# Mutating a nanobody against a bacterial RelE/ParE toxin

The target is a bacterial RelE/ParE family toxin from a type II toxin-antitoxin system.

Target sequence: MAWTTDYTDTALKQLRGLDKQSAKRILDFMDERVSGRDDPRAAGKALTGPLGGLWRYRVGDFRVICDIQDGALRVLVLQLGNRRDIYR

Starting nanobody, numbered sequentially: QVQLQESGGGLVQAGGSLRLSCAASGSSIRDIIMGWYRQAPGKQRELVAHSFPAGSTNYADSVKGRFTISRDNAKNTVYLQMNSLKPEDTAVYYCNAVELLPTGGYAQYWGQGTQVTVSS

Structure prediction before any mutation:
């Protein structure tokens, strides 16, 4: 089974706002460790609270918030940002 | 900024059905995580259901199979269809919106709630 990774417009804007090395690291992580695997949940953790039902990956200093769509074999990146950001 | 207005609550007999509505204004819900929470007297507010922008949904175990969350982006409205209602579903139901921010956090908005009472 081949999972695909897609990005929302918001997530793409956030990527364009990062330095090139950080953006590449995130893109490589998603391509190599998520899209190319049978189980996108093998890495990362489920979120709880207001973001419950979403999934989080950690890539260096960044968090990558995703909607894992099992029916479509698609991991949709909704948001990414520095781990120092506070989620409420 | 998002303002939320619930409607559709009321008194219903056990086994019955009810549909809640949440009209949003101030921003489109298309890219917003929409949800329903409920709070019974003396209890903590608890998640009932989430509706994600791309169509995914998530439900509390206690309502799975009985409740359905849906959205109508054209009407900027989210619904909660509640079937096979039980006295335990009696609570104030709150509409919730979670907007993921470009800066990496989120903003959260709440409606004022609508009472659902299920009689035995």
């Amino acid at each position: 089974m081949a999972w695909t990774t897609d990005y929302t417009d918001t997530a793409l804007k956030q990527l364009r706002g990062l330095d090139k090395q950080s953006a590449k690291r995130i893109l490589d992580f998603m391509d190599e460790r998520v899209s190319g695997r049978d189980d996108p949940r093998a890495a990362g953790k489920a979120l709880t609270g207001p973001l419950g039902g979403l999934w989080r990956y950690r890539v260096g200093d960044f968090r990558v918030i995703c909607d894992i769509q099992d029916g479509a074999l698609r991991v949709l990146v909704l948001q990414l940002g520095n781990r120092r950001d506070i989620y409420r | 900024q998002v303002q939320l207005q619930e409607s559709g609550g009321g008194l219903v007999q056990a086994g019955g059905s009810l549909r809640l509505s949440c009209a949003a204004s101030g921003s489109s819900i298309r890219d917003i995580i929409m949800g329903w929470y409920r709070q019974a007297p003396g209890k903590q507010r608890e998640l009932v259901a989430h509706s994600f922008p791309a169509g995914s949904t998530n439900y509390a175990d206690s309502v799975k199979g009985r409740f359905t969350i849906s959205r109508d982006n054209a009407k900027n409205t989210v619904y909660l269809q509640m079937n096979s209602l039980k006295p335990e579903d009696t609570a104030v139901y709150y509409c919730n919106a979670v907007e993921l921010l470009p800066t990496g956090g989120y903003a959260q908005y709440w409606g004022q709630g609508t009472q659902v009472t299920v009689s035995s």

All structures and binding outcomes here are computed predictions, not measurements.

## 1. p.His50Lys + p.Gln108Glu

The mutant p.His50Lys + p.Gln108Glu ranks far better than the starting design and becomes the reference, on which further mutations are made. In CDR2, Lys50 keeps histidine's hydrogen bonds to the backbone of target Pro50 and Gly52, though not its packing against Gly52. In CDR3, Glu108 rests on target Pro50 as glutamine did.

The new contacts lie elsewhere: binder Asp31, Ile33 and Pro53 now meet target Thr8, Leu54 and Leu78, respectively. Lysine's flexible chain and charged tip suit backbone carbonyls and may let the nanobody settle differently, but either mutation could be responsible.

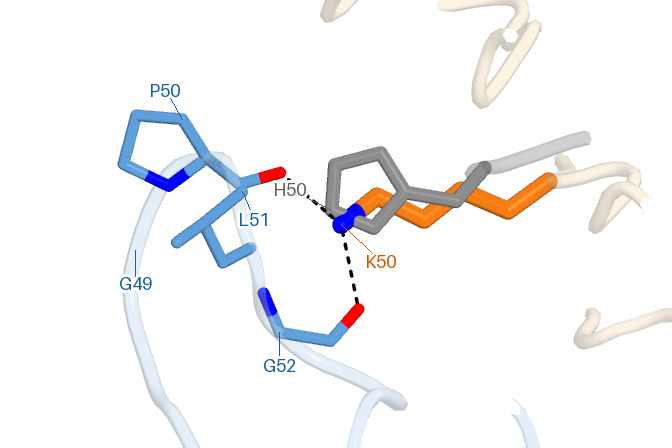
Mutation p.His50Lys beside target Gly49 to Gly52, with the old side chain gray, the new one orange and target residues blue. Here and below, any dashes link polar atoms that lie close in one sampled model; the text goes by what most predictions agree on, which may be fewer bonds.

## 2. p.Pro53Val + p.Leu100Gln

With p.Pro53Val + p.Leu100Gln, the nanobody scores far below the reference. No reliable bound structure emerges, so only the old contacts offer clues. Binder Pro53 lies against target Leu78, while Leu100 in CDR3 nestles among target Leu51, Ile65, Leu78 and Gln79. A polar amide probably suits this largely hydrophobic patch poorly.

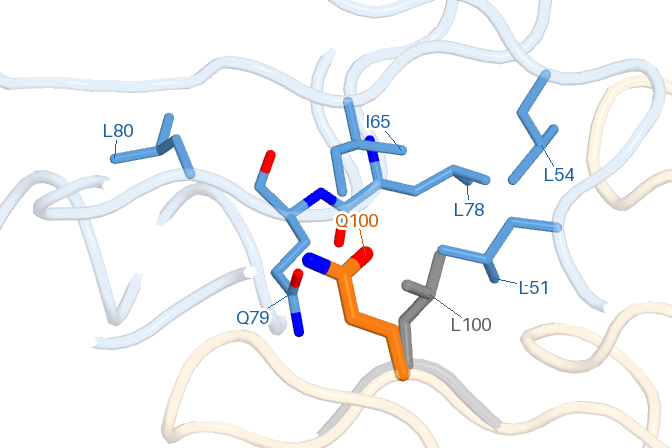
Mutation p.Leu100Gln, overlaid on the reference pose, among target Leu51, Ile65, Leu78 and Gln79.

## 3. p.Pro53Leu + p.Ser56Tyr

The CDR2 pair p.Pro53Leu + p.Ser56Tyr is predicted to be strongly deleterious. Leu53 still reaches target Leu78, but Tyr56 trades serine's hydrogen bond to target Asp67 for packing against Gln69. Binder Ala54 also loses target Asp67, and binder Asp31 loses Thr8. Added bulk, or the removal of proline's rigidity, may displace the loop.

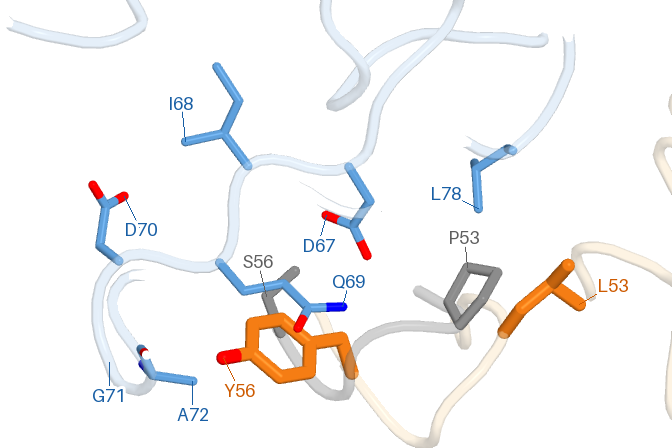
Mutations p.Pro53Leu + p.Ser56Tyr near target Asp67, Gln69 and Leu78.

## 4. p.Asn58Ser + p.Pro102Gln

Carrying p.Asn58Ser + p.Pro102Gln, the nanobody is predicted to bind more tightly, and both mutations join the reference. Position 58 in CDR2 makes no consistent contact before or after. In CDR3, Gln102 retains the backbone hydrogen bond to target Gln14 and lies against Lys13, whereas proline lay against Thr10. A longer polar side chain may suit this target helix, although an indirect contribution from Ser58 cannot be excluded.

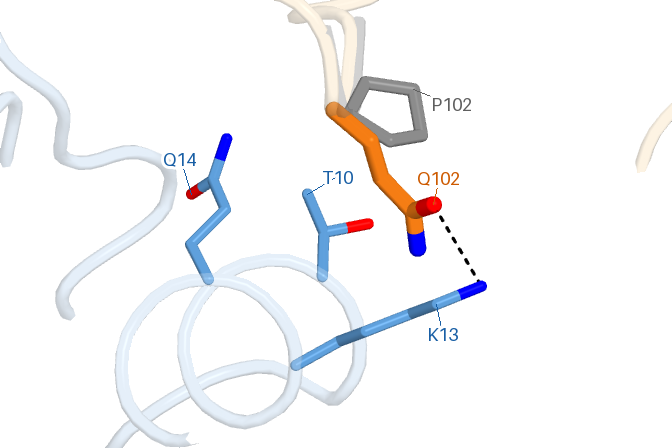
Mutation p.Pro102Gln beside target Thr10, Lys13 and Gln14.

## 5. p.Ile33Leu + p.Ala54Leu

The combination p.Ile33Leu + p.Ala54Leu ranks worse than the new reference. In CDR1, Leu33 preserves isoleucine's contacts with target Leu51 and Leu54. Binder Leu54 keeps target Leu76 but gives up alanine's backbone hydrogen bond to Asp67 and its packing against Asp67 and Gln69. Binder Leu100 also loses target Ile65. Leucine may be too large for position 54.

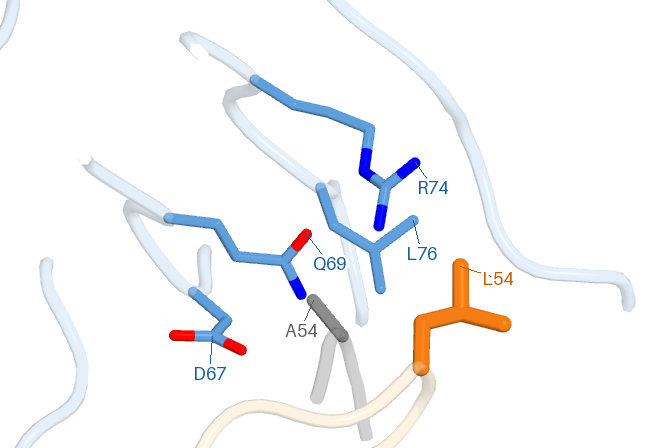
Mutation p.Ala54Leu facing target Asp67, Gln69, Arg74 and Leu76.

## 6. p.Lys50His + p.Gln102Ile

Much weaker binding is predicted for p.Lys50His + p.Gln102Ile. Ile102 makes the same contacts as glutamine. His50 packs against and hydrogen-bonds to target Gly52 but lacks lysine's bond to the Pro50 backbone. Binder Asp31 and Ile33 lose the contacts gained in mutant 1, and Ala54 loses its bond to target Asp67. This partial reversal suggests that Lys50 matters, without isolating it.

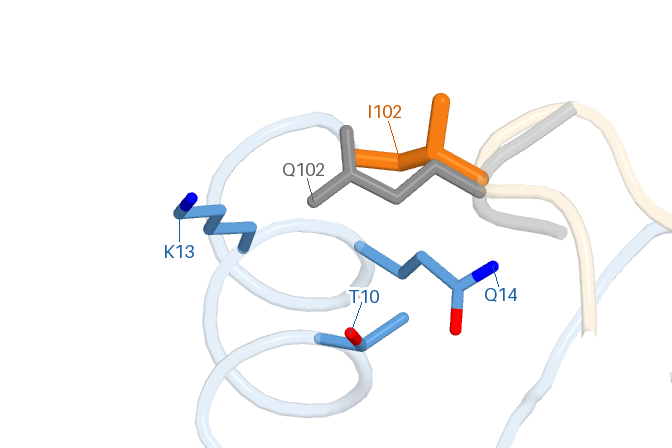
Mutation p.Gln102Ile next to target Thr10, Lys13 and Gln14.

## 7. p.Thr103Asp + p.Gly104Gln

In CDR3, p.Thr103Asp + p.Gly104Gln scores far below the reference. Position 103 only grazes the target, at Asp85 before and Arg88 after. Gly104 brushed target Gln79 and Ile86, whereas Gln104 packs against Gly81 and hydrogen-bonds to its backbone. Meanwhile, binder Asp31 and Pro53 lose their packing, and Ser56 replaces Ala54 in bonding to target Asp67. The local gain may cost fit elsewhere.

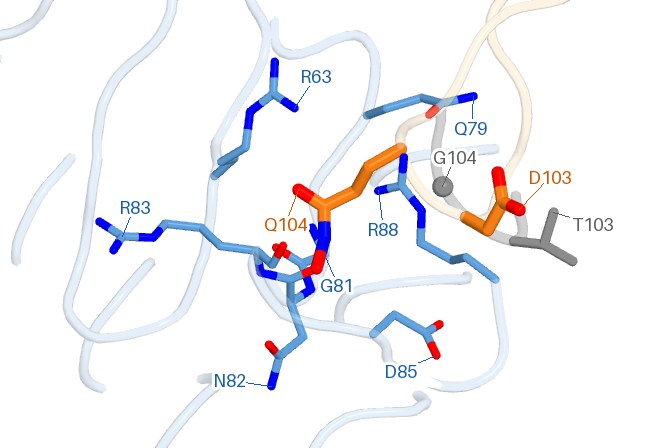
Mutations p.Thr103Asp + p.Gly104Gln near target Gln79, Gly81, Asp85 and Arg88.

## 8. p.Gly105Met + p.Tyr106Val

The mutant p.Gly105Met + p.Tyr106Val ranks far worse. Met105 keeps the backbone hydrogen bond to target Gln79 and adds packing against Arg88. Val106 retains target Leu51, loses Pro50, and gains Ile86 and Tyr87, including a backbone bond to Ile86. These contacts do not readily explain the drop. Glycine's flexibility or tyrosine's ring against proline may be worth more than the additions.

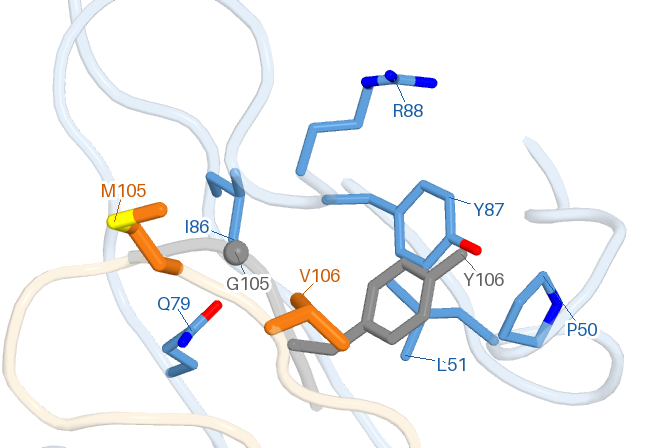
Mutations p.Gly105Met + p.Tyr106Val among target Pro50, Leu51, Gln79 and Ile86 to Arg88.

## 9. p.Arg30Phe + p.Gly104Tyr

Together, p.Arg30Phe + p.Gly104Tyr are predicted to be deleterious. In CDR1, Arg30 skimmed target Asp9, and Phe30 finds no stable partner. Tyr104 reaches much farther than glycine, hydrogen-bonding to target Arg63 and packing from Gln79 to Gly81. Yet binder Asp31 loses target Thr8, binder Leu100 loses Ile65, and the bond to target Asp67 again passes from Ala54 to Ser56. Accommodating the ring may shift the nanobody.

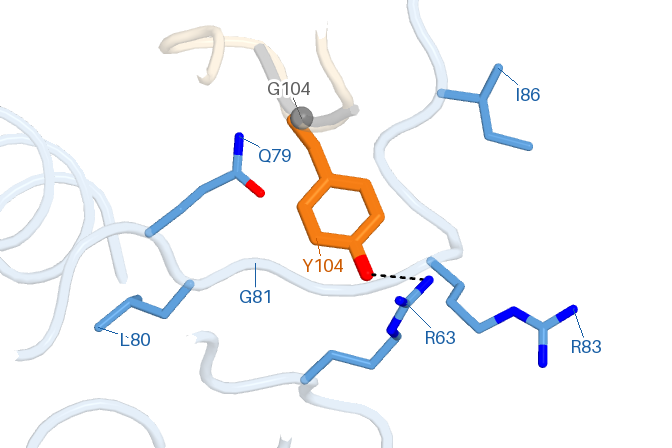
Mutation p.Gly104Tyr beside target Arg63, Gln79, Leu80 and Gly81.

## 10. p.Lys50His + p.Val98Ile

Introducing p.Lys50His + p.Val98Ile gives a mutant that ranks far worse, and its placement on the toxin is uncertain. In the reference, Lys50 and CDR3's Val98 both engage target Pro50, through a hydrogen bond and packing, respectively. Changing both may spoil the fit around this target loop.

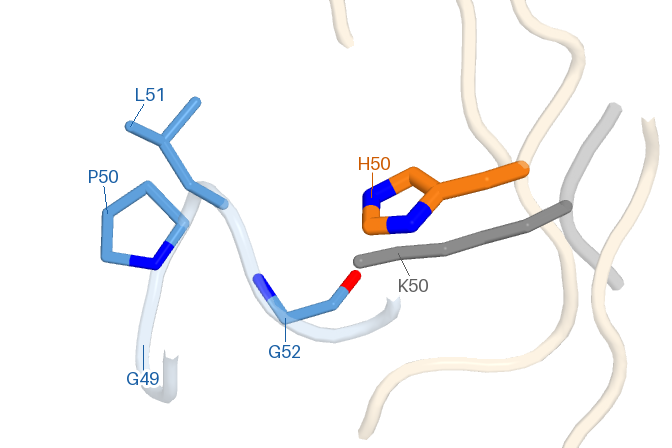
Mutation p.Lys50His alongside target Gly49 to Gly52.

## 11. p.Val98Asn + p.Leu100Tyr

The pair p.Val98Asn + p.Leu100Tyr is predicted to weaken binding greatly, and yields no dependable complex. Asparagine puts a polar group where valine met target Pro50. Tyrosine brings a large ring and a hydroxyl to the hydrophobic patch that held leucine. Either could plausibly disrupt the packing.

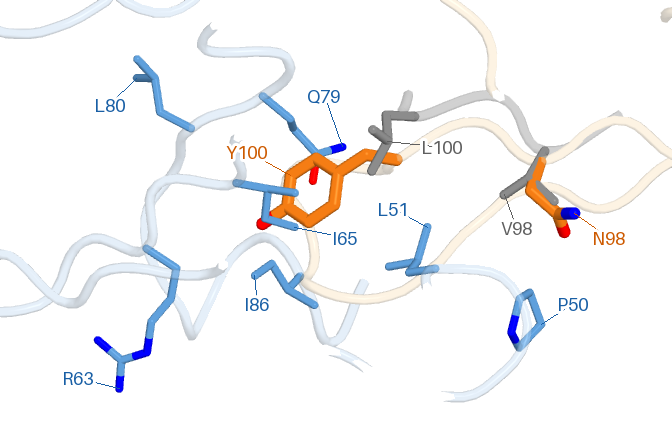
Mutations p.Val98Asn + p.Leu100Tyr, overlaid on the reference pose, near target Pro50, Leu51, Ile65 and Gln79.

## 12. p.Asp31Tyr + p.Pro53Val

With p.Asp31Tyr + p.Pro53Val, the design scores far below the reference. Tyr31 only glances off target Thr8, where aspartate packed, while Val53 keeps proline's contact with target Leu78. So small a difference hardly explains the outcome. Proline may help shape CDR2 in a way that valine cannot.

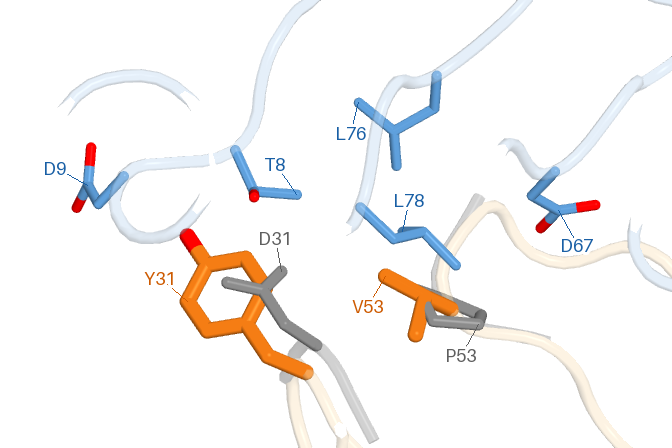
Mutations p.Asp31Tyr + p.Pro53Val with target Thr8, Asp9 and Leu78.

## 13. p.Asp31His + p.Gly105Tyr

A strongly deleterious effect is predicted for p.Asp31His + p.Gly105Tyr. His31 no longer holds target Thr8. Tyr105 forfeits glycine's backbone hydrogen bond to target Gln79 and scarcely reaches Ile86. Binder Pro53, Leu101 and Gln102 also lose target Leu78, Gln14 and Lys13, respectively, suggesting that a bulky residue at 105 may distort CDR3.

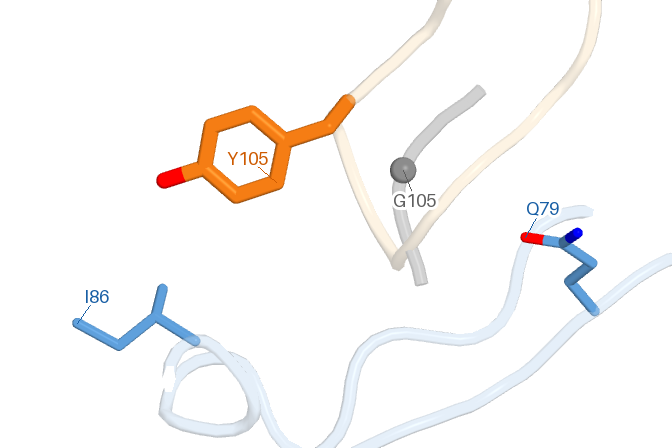
Mutation p.Gly105Tyr near target Gln79 and Ile86.

## 14. p.Ala54Ser + p.Gly104Thr

The mutant p.Ala54Ser + p.Gly104Thr ranks worse. Ser54 adds a side-chain hydrogen bond to target Asp67 and a backbone bond to Gln69, but loses Leu76. Thr104, like glycine, makes only marginal contact. New hydrogen bonds may not repay the cost of stripping water from polar groups, or threonine may restrict the loop.

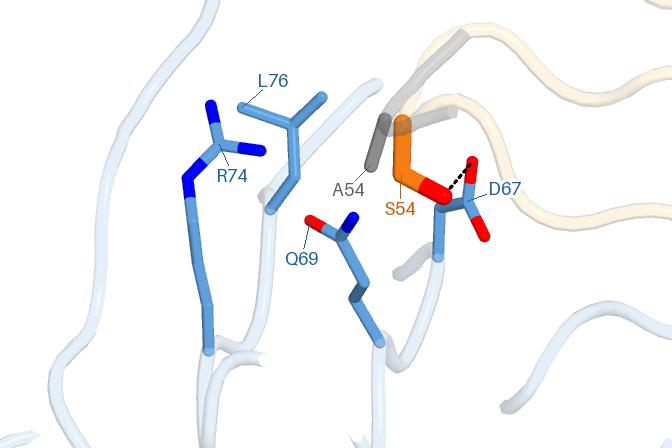
Mutation p.Ala54Ser facing target Asp67, Gln69, Arg74 and Leu76.

## 15. p.Leu101Asp + p.Tyr106Arg

After p.Leu101Asp + p.Tyr106Arg, the nanobody is predicted to bind far more weakly. Asp101 keeps its backbone hydrogen bond to target Gln79 but loses the one to Gln14. Arg106 retains target Leu51 without Pro50, and binder Leu100 slips off target Ile65. Charged side chains may be unfavorable so near the hydrophobic patch.

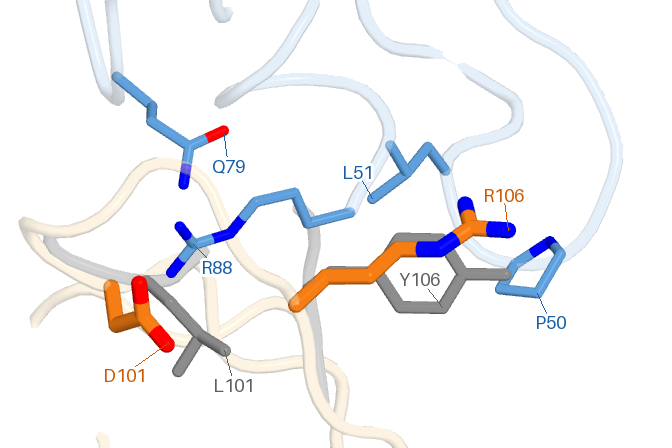
Mutations p.Leu101Asp + p.Tyr106Arg with target Pro50, Leu51, Gln79 and Arg88.

## 16. p.Pro53Ser + p.Leu100Tyr

The combination p.Pro53Ser + p.Leu100Tyr scores far below the reference, with no trustworthy binding arrangement to inspect. Both original residues lean on target Leu78. Serine offers less nonpolar surface and rigidity than proline, and tyrosine may overfill leucine's site, but their effects cannot be separated.

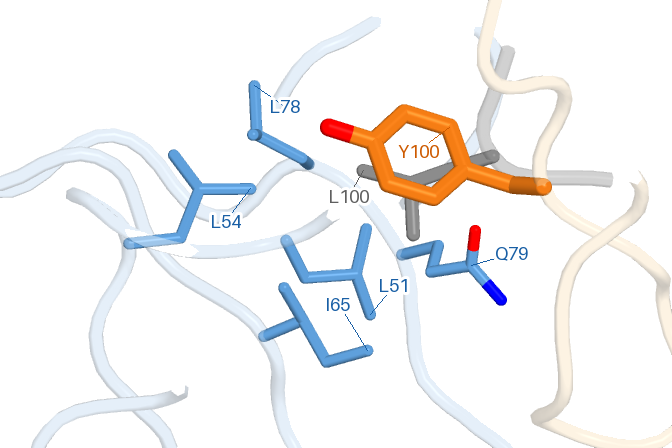
Mutation p.Leu100Tyr among target Leu51, Leu54, Ile65, Leu78 and Gln79.

## What this target wants from a binder

The best design is mutant 4, which carries p.His50Lys + p.Asn58Ser + p.Pro102Gln + p.Gln108Glu. It ranks far better than the start, and its interface is predicted with confidence.

Final sequence: QVQLQESGGGLVQAGGSLRLSCAASGSSIRDIIMGWYRQAPGKQRELVAKSFPAGSTSYADSVKGRFTISRDNAKNTVYLQMNSLKPEDTAVYYCNAVELLQTGGYAEYWGQGTQVTVSS

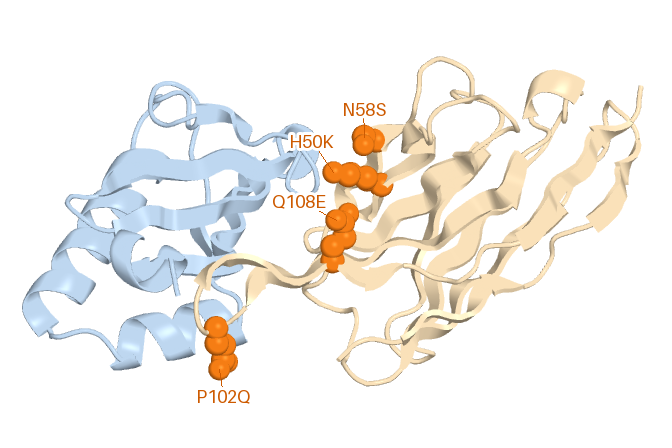
The final complex, with the target pale blue, the binder pale orange and side chains that differ from the start as orange spheres.

The predictions favor aliphatic side chains on the target's hydrophobic surface: binder Leu100 against Leu51, Ile65 and Leu78, supported by binder Ile33 and Pro53. Around the target's Pro50 loop, they favor Lys50 donating hydrogen bonds to the backbone, with Val98, aromatic Tyr106 and Glu108 against the proline. Binder Phe52, never varied, covers target Gly53 and Leu54.

They also favor preserving backbone hydrogen bonds: from small Ala54 to target Asp67, and from Leu101, Gln102 and Gly105 to target Gln14 or Gln79. Polar Asp31 and Gln102 add packing against target Thr8 and Lys13.

The predictions disfavor mutants that replace binder Pro53, put polar or aromatic residues at 100, enlarge Ala54, Gly104 or Gly105, restore His50, or place charges at 101 and 106. Because every mutation is tested in a pair, these preferences remain inferences. Several mutants gain contacts yet rank worse, so each new contact should be weighed against what the rest of the interface loses.